Scientist: The target is a DUF1871 domain-containing protein from Paenibacillaceae: MNRELFTLVKKIINEWDPSGLLAIHCPEDEYHSEINEIIIYLESQENLKDDELGNYIYKIFKEYLEEQFNETREKSIEISQRIIKEINDETYYR

The starting nanobody, numbered sequentially along its chain, is: QVQLVESGGGLVQAGDSLRLSCAASGRTSALSYDGWFRQALGKEREFVAVINLLGGKTYYTDSVKGRFTISRDNAKNTVYLQMNSLKPEDTAVYYCARSLSYSRRLLSRPEGYDYWGQGTQVTVSS

This is the structural model for those sequences.
Amino acid sequence: MNRELFTLVKKIINEWDPSGLLAIHCPEDEYHSEINEIIIYLESQENLKDDELGNYIYKIFKEYLEEQFNETREKSIEISQRIIKEINDETYYR
Amino acid sequence: QVQLVESGGGLVQAGDSLRLSCAASGRTSALSYDGWFRQALGKEREFVAVINLLGGKTYYTDSVKGRFTISRDNAKNTVYLQMNSLKPEDTAVYYCARSLSYSRRLLSRPEGYDYWGQGTQVTVSS
């Protein structure tokens, strides 16, 4: 498992908290399955375009959370854009 | 498995331009990054430039900023290094490298790369 990438995605997903589960004191690992699916998807895809990741995030969260997931596809695309921006963060490029 | 083959090296004069190509075969992923390194005679292999596939972000060592441009043609699975305003100090064997594993901390280090080409010589005479 790529811990650097997992930590990055977890921070973004937990700040989003798409079903409000962390706000009602569910454990911080509540979304770990969805986060793992996102990472596996990123590792498996070649030439991934921006909207493809967002559509995948929407699909995965809807599949895992069903009625507890009420966010829009557009919001999931925004979350994907944050993930891509953080992957490209210059802090580690010297 | 990935194979990398550099081409485009040669002997040029100071101020000239060259474009290096790195033809790759085999797997990439959205987390892949491709880099160029160089090794001058008697020196350690040093970082030149890197491009990540997700988002296309680039980074350069200070001595080549503004003169060199890394780019990638996804359809051809090929990465390029456009080298302008060449100086004798740019003389080296140039290597392309690829990693399939995300690690920001290692992008400018040889340890961050899993696959290497055989290198192409660039010689810049004064």

All structures and binding effects here are predictions and may be mistaken.

What happens with T28I/A30L/Y102R?

Colleague: It is predicted to destabilize the complex severely, leaving no reliable pose. In the starting binder, CDR1's A30 rests against target L42 and L48, while CDR3's Y102 lies against target E4, L5 and I87. A larger residue at 30 or a charge at 102 could disrupt these partly nonpolar contacts, but the three mutations cannot be separated. The starting design remains the parent sequence.

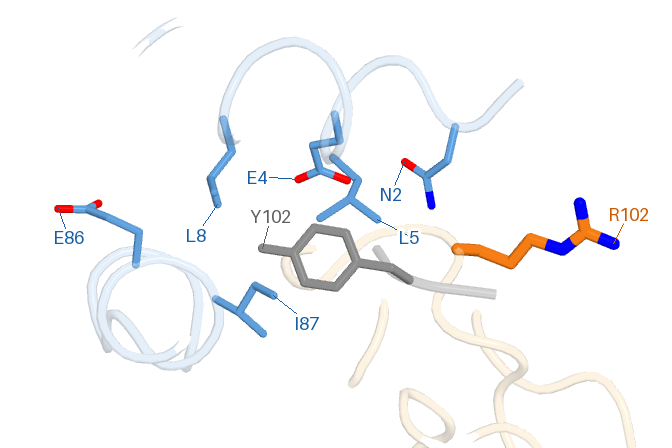
Y102R is overlaid on the earlier pose near target E4, L5 and I87, with the old side chain gray, the new one orange and target residues blue. The close-ups each come from a single predicted structure, whose polar contacts are dashed; some don't hold up in repeat predictions, and the text doesn't count them.

Scientist: How about N52I/S101T/S108P?

Colleague: The prediction is essentially unchanged, so the parent sequence stays. In CDR2, isoleucine trades N52's hydrogen bonds to target N88 and Y93 for packing against N88. New hydrogen bonds from binder K57 and Y102 may compensate. Position 101 still only grazes target N2, and 108 has no lasting contact.

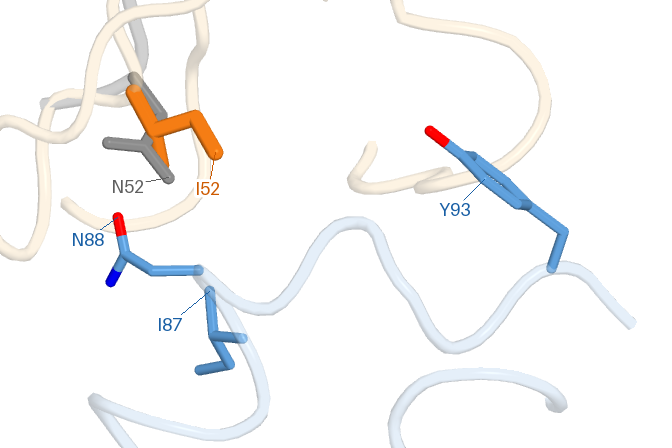
N52I is shown with target I87, N88 and Y93.

Scientist: What does S29L/N52S/P110A do?

Colleague: The modelled interface improves, and this becomes the parent sequence. The contacts don't explain the gain. Binder S29 packed against target E43, whereas leucine only brushes E43 through E46. Serine at 52 gives up the asparagine's hydrogen bonds, and position 110 makes no steady contact either way.

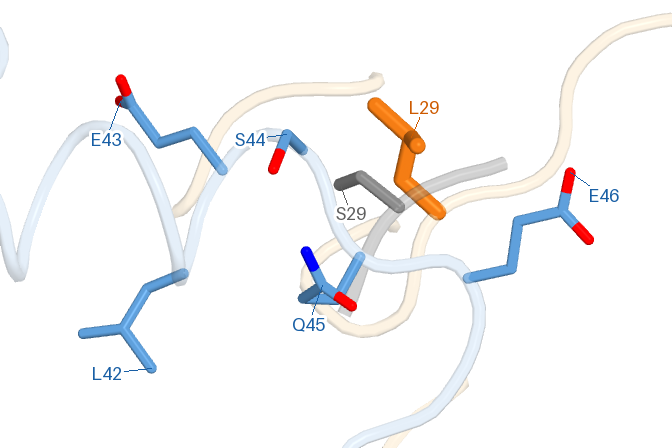
S29L is shown beside target L42 through E46.

Scientist: And T28N/L54Y?

Colleague: That candidate comes out far behind in the prediction and is dropped. Binder L54 sits against target L48, I87 and N88. Tyrosine adds a hydrogen bond to the L48 backbone and reaches I84, but loses I87, and binder A30 loses a backbone hydrogen bond to target E46. The larger ring may displace the neighbouring loop, although T28N, still just skimming target E46, could contribute.

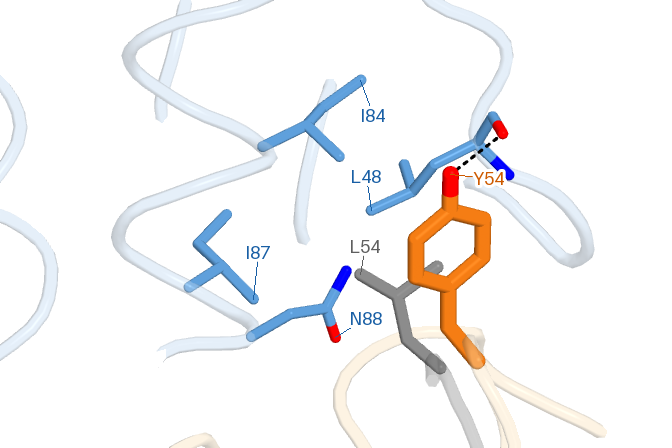
L54Y is shown with target L48, I84, I87 and N88.

Scientist: What about L29E alone?

Colleague: It is expected to reduce affinity sharply, and no dependable pose emerges. Binder L29 lies lightly along a stretch containing target E43 and E46, so a glutamate plausibly suffers charge repulsion on top of losing the nonpolar side chain. Leucine stays.

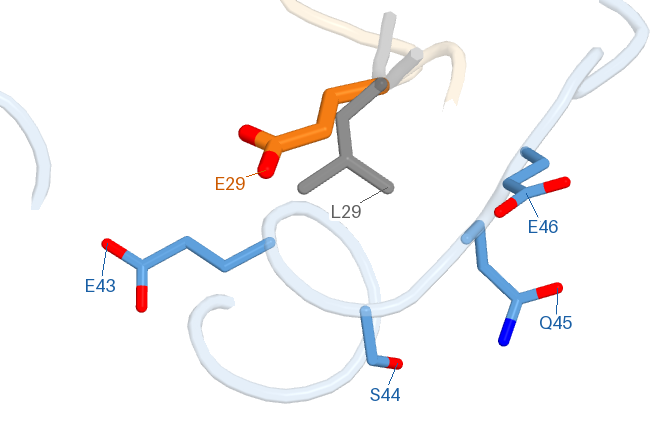
L29E is shown with target E43, S44, Q45 and E46.

Scientist: How does L107I fare?

Colleague: It outperforms the parent sequence in silico and replaces it. Both side chains at this CDR3 position pack against target Y93. Isoleucine branches closer to the backbone, which might suit the ring or steady the loop, but the contacts show no difference.

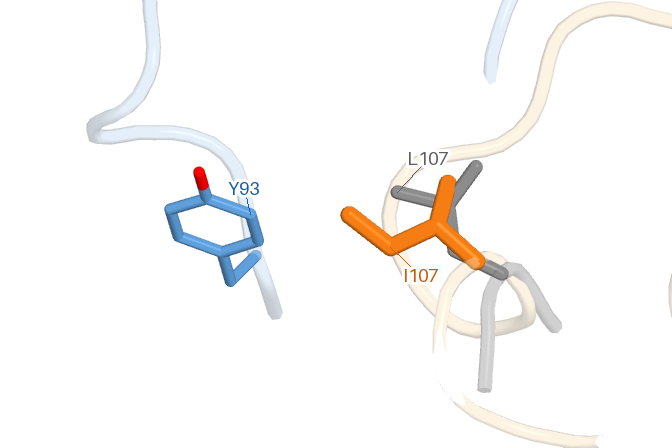
L107I is shown beside target Y93.

Scientist: And L53N/S99G?

Colleague: This pair is predicted to stabilize the complex, and both mutations are carried forward. Neither original residue has a steady contact, and afterwards binder N53 only grazes target E46. Elsewhere, binder R27 gains a salt bridge with target E46 and S101 a hydrogen bond to target N2, while A30 and R104 lose some contacts. The benefit may be indirect, through how the loops settle, and neither mutation can take sole credit.

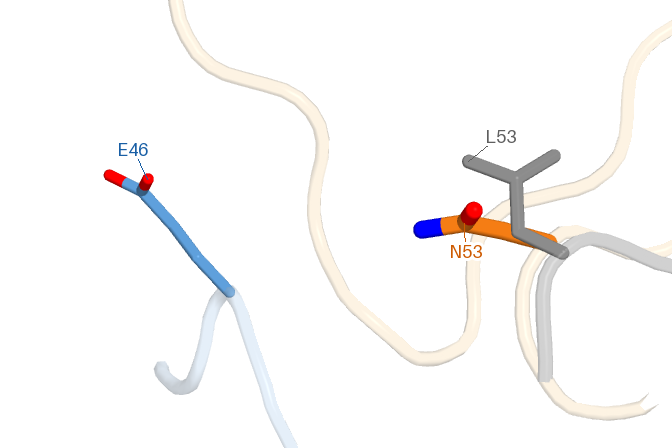
L53N is shown near target E46.

Scientist: What comes of R104I?

Colleague: Predicted affinity stays about level, and the parent sequence keeps arginine. Isoleucine preserves the hydrogen bond to target E4, which uses the binder's backbone, and the packing on target Y92, while also reaching Y93. The positive charge seems dispensable here.

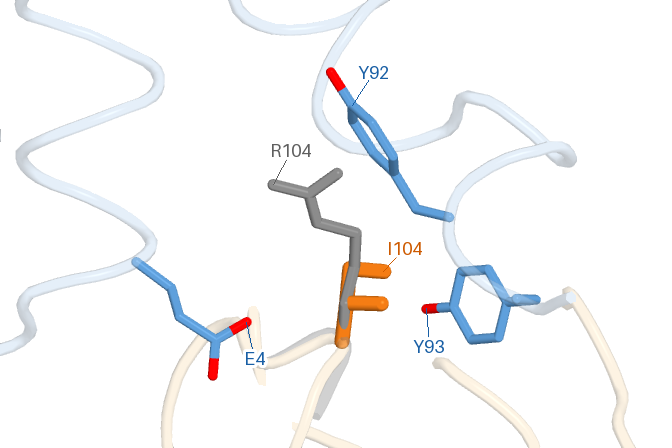
R104I is shown with target E4, Y92 and Y93.

Scientist: What about S52I/I107L?

Colleague: The modelled interface deteriorates badly, so the pair is discarded. Binder 52 moves from grazing target Y93 to grazing I87 and N88, and leucine at 107 still meets Y93. CDR2 gains hydrogen bonds to target N88, but binder A30 and L31 both lose target L48, suggesting a shift at CDR1's expense. Isoleucine at 52 was tolerated in an earlier background, and I107L undoes a gain, so bulk at 52 need not be the whole explanation.

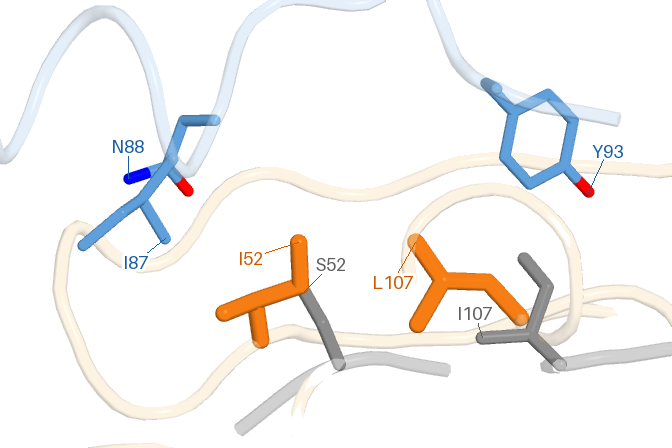
S52I and I107L are shown with target I87, N88 and Y93.

Scientist: How does A30Q/Y102F compare?

Colleague: It underperforms in silico and is not kept. Phenylalanine retains all of binder Y102's contacts, including those with target L5, L8 and I87. Glutamine at 30 adds a hydrogen bond to the backbone of target L48 but loses N47, and binder L31 and L54 both come away from L48. Crowding by glutamine looks the likelier cause, though the missing hydroxyl is not cleared.

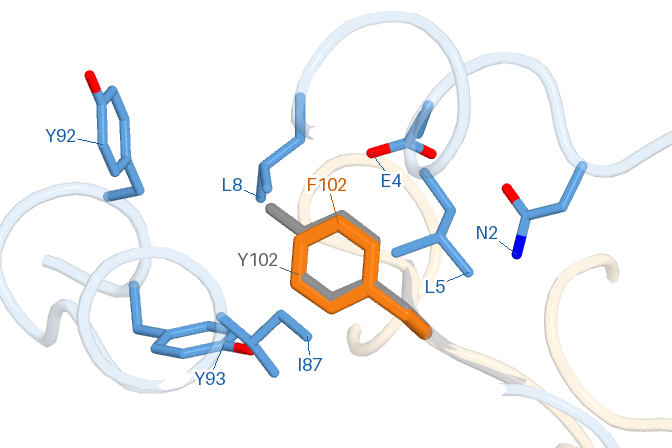
Y102F is shown with target N2, E4, L5, L8 and I87.

Scientist: And L29S/S101T/I107L?

Colleague: This is expected to reduce affinity greatly, and the parent sequence stands. Serine at 29 packs on target E43 again, but threonine at 101 loses S101's hydrogen bonds to target N2 and E43. Leucine at 107 slips off target Y93, and binder R27 loses its salt bridge. S101T may cost more now than in its earlier, neutral combination, when serine had no such bonds to lose.

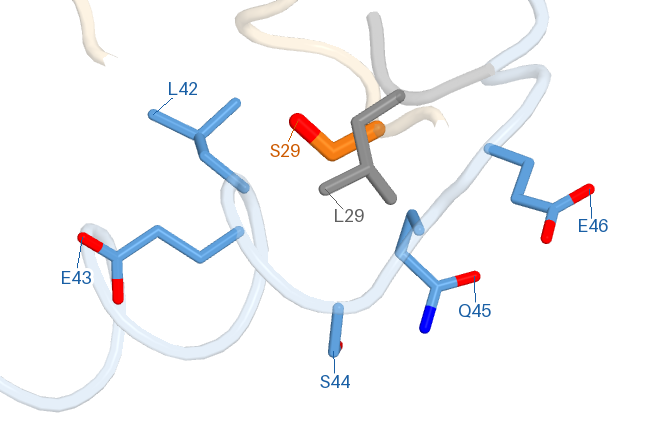
L29S is shown alongside target L42 through E46.

Scientist: What does R27W/L31F/N53V give?

Colleague: The candidate falls far behind in the prediction, without a trustworthy pose, and is set aside. Tryptophan cannot reproduce binder R27's salt bridge with target E46. Binder L31 nestles among target L5, L42, E43, L48 and I87, where a rigid ring may not fit. Valine also removes a polar group near target E46, so the cause is uncertain.

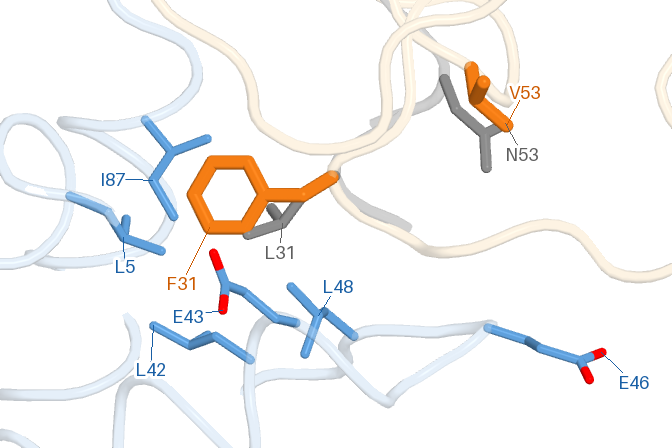
L31F and N53V are overlaid on the earlier pose near target L5, L42, E46, L48 and I87.

Scientist: How about R104K/I107A?

Colleague: It roughly ties with the parent sequence in silico, so nothing changes. Lysine keeps the backbone hydrogen bond to target E4 but loses Y92, and alanine no longer holds against target Y93. These aromatic contacts therefore seem expendable together, and packing alone probably does not explain isoleucine's advantage over leucine.

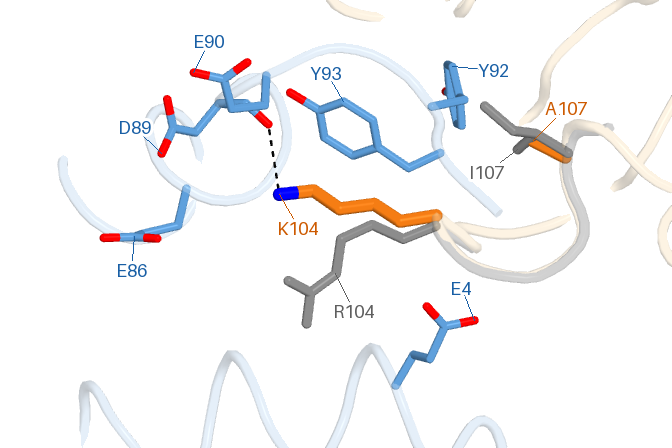
R104K and I107A are shown with target E4, Y92 and Y93.

Scientist: And T28L/G55V/Y102E?

Colleague: It is predicted to destabilize the complex strongly, with no credible pose, and goes no further. Binder T28 and G55 make only glancing contact with target E46 and N88, respectively, though valine could strain a loop that relies on glycine. Glutamate at 102 would replace a well-packed ring with a negative charge beside target E4, L5 and L8, a plausible source of trouble.

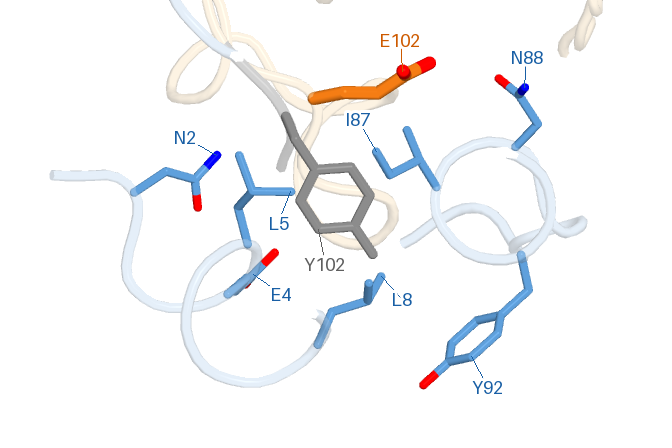
Y102E is shown with target E4, L5, L8 and I87.

Scientist: What happens with T28Y/A30H?

Colleague: Expected affinity drops steeply and the pose is unresolved, so both are left out. Binder A30 forms a backbone hydrogen bond with target Q45 and tucks against N47 and L48, perhaps leaving little room for histidine. Every candidate enlarging 30 so far trails in the prediction, but so does every one altering 28, and neither is changed alone.

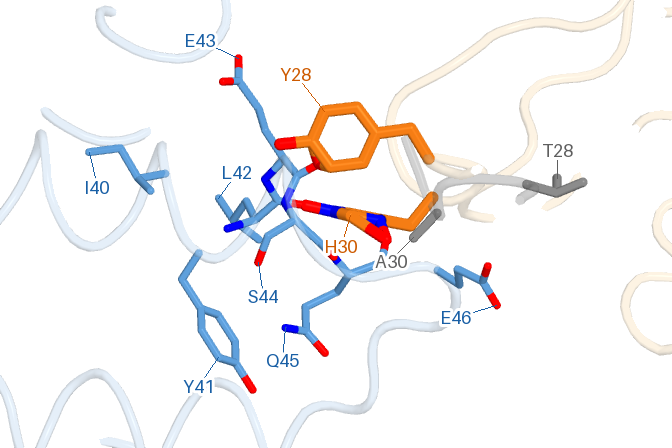
T28Y and A30H are shown beside target I40 through E46.

Scientist: How does L54K/Y59V/S101T do?

Colleague: It underperforms heavily in silico, giving no convincing pose, and is not adopted. Lysine would bring a charge where binder L54 meets target L48, and threonine may again disturb S101's hydrogen bonds. Binder Y59 only skims target Y93 and R94, though valine's effect cannot be separated.

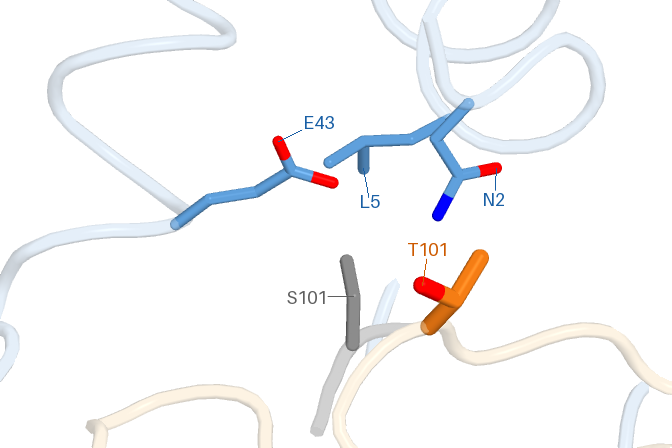
S101T is overlaid on the earlier pose near target N2, L5 and E43.

Scientist: And R27H/L54K/S101R?

Colleague: The modelled interface deteriorates markedly, leaving the parent sequence in place. Histidine at 27 swaps the salt bridge to target E46 for a hydrogen bond. Arginine at 101 gains a salt bridge with target E43 but loses the hydrogen bond to N2. Lysine at 54 leaves target L48 and N88, and binder L31 also loses L48. The new charge pairing apparently cannot offset these losses.

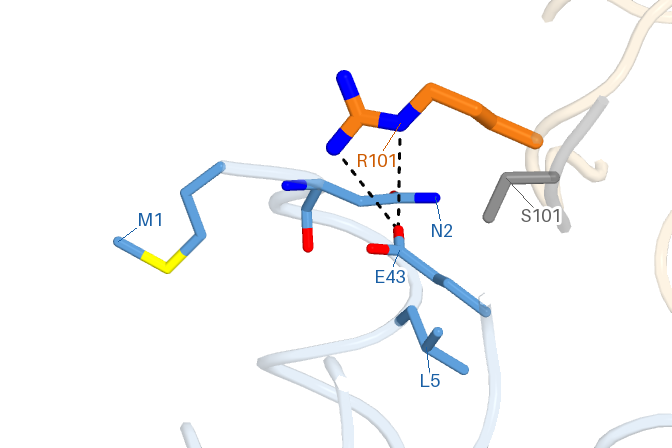
S101R is shown with target M1, N2, L5 and E43.

Scientist: What about L29N?

Colleague: It comes out far behind in the prediction, so leucine is retained. Asparagine still brushes target E43, Q45 and E46, but binder R27 loses its salt bridge and L31 loses target L48. Since an uncharged replacement also fares poorly, repulsion cannot be the whole story at 29. Leucine may help position CDR1.

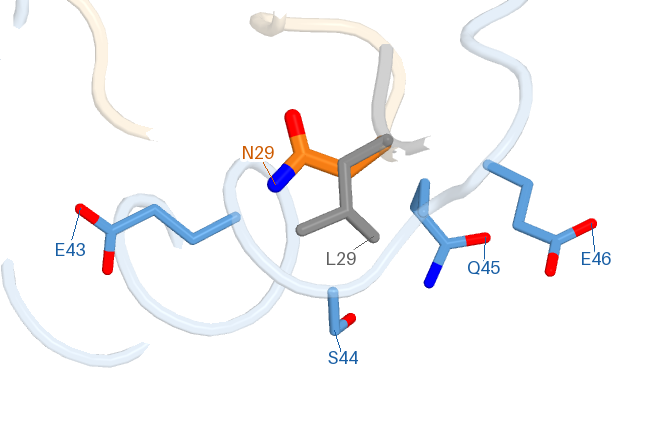
L29N is shown with target E43, S44, Q45 and E46.

Scientist: Which design is best overall?

Colleague: The one carrying S29L/N52S/L53N/S99G/L107I/P110A, which comes out far ahead of the start in the prediction, with a confidently modelled interface: QVQLVESGGGLVQAGDSLRLSCAASGRTLALSYDGWFRQALGKEREFVAVISNLGGKTYYTDSVKGRFTISRDNAKNTVYLQMNSLKPEDTAVYYCARGLSYSRRLISRAEGYDYWGQGTQVTVSS

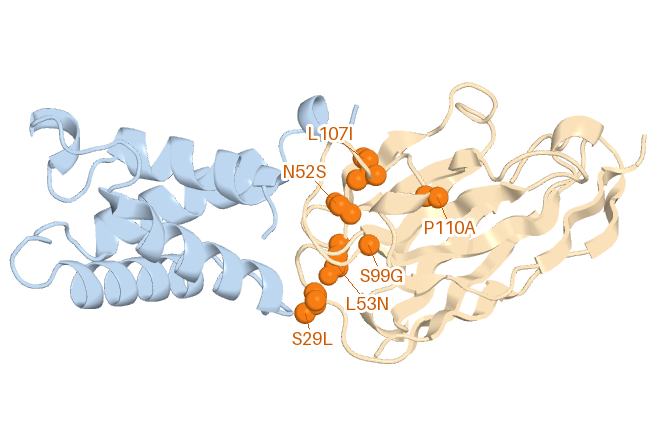
The final complex is shown with the target pale blue, the binder pale orange and side chains differing from the start as orange spheres.

Scientist: So what does this target want from a binder?

Colleague: The predictions favor nonpolar coverage of target L5, L8, L42, L48 and I87, shared among leucines at binder 31 and 54, an aromatic ring at 102 and a small alanine at 30, whose backbone bonds to target Q45. Around that patch, they favor binder R27 pairing with target E46, S101 hydrogen bonding to target N2 and E43, and binder 103 to 105 hydrogen bonding to target E4, mostly through their backbone. Many of these preferences are inferred from combined mutations.

Single mutations support leucine at binder 29, isoleucine over leucine at 107, and some freedom at 104. The predictions argue against glutamate or asparagine at 29 and, less directly, against extra bulk at 30, 31 or 54 and charge at 54 or 102. Above all, they disfavor adding hydrogen bonds or salt bridges at the cost of the binder's packing around target L48.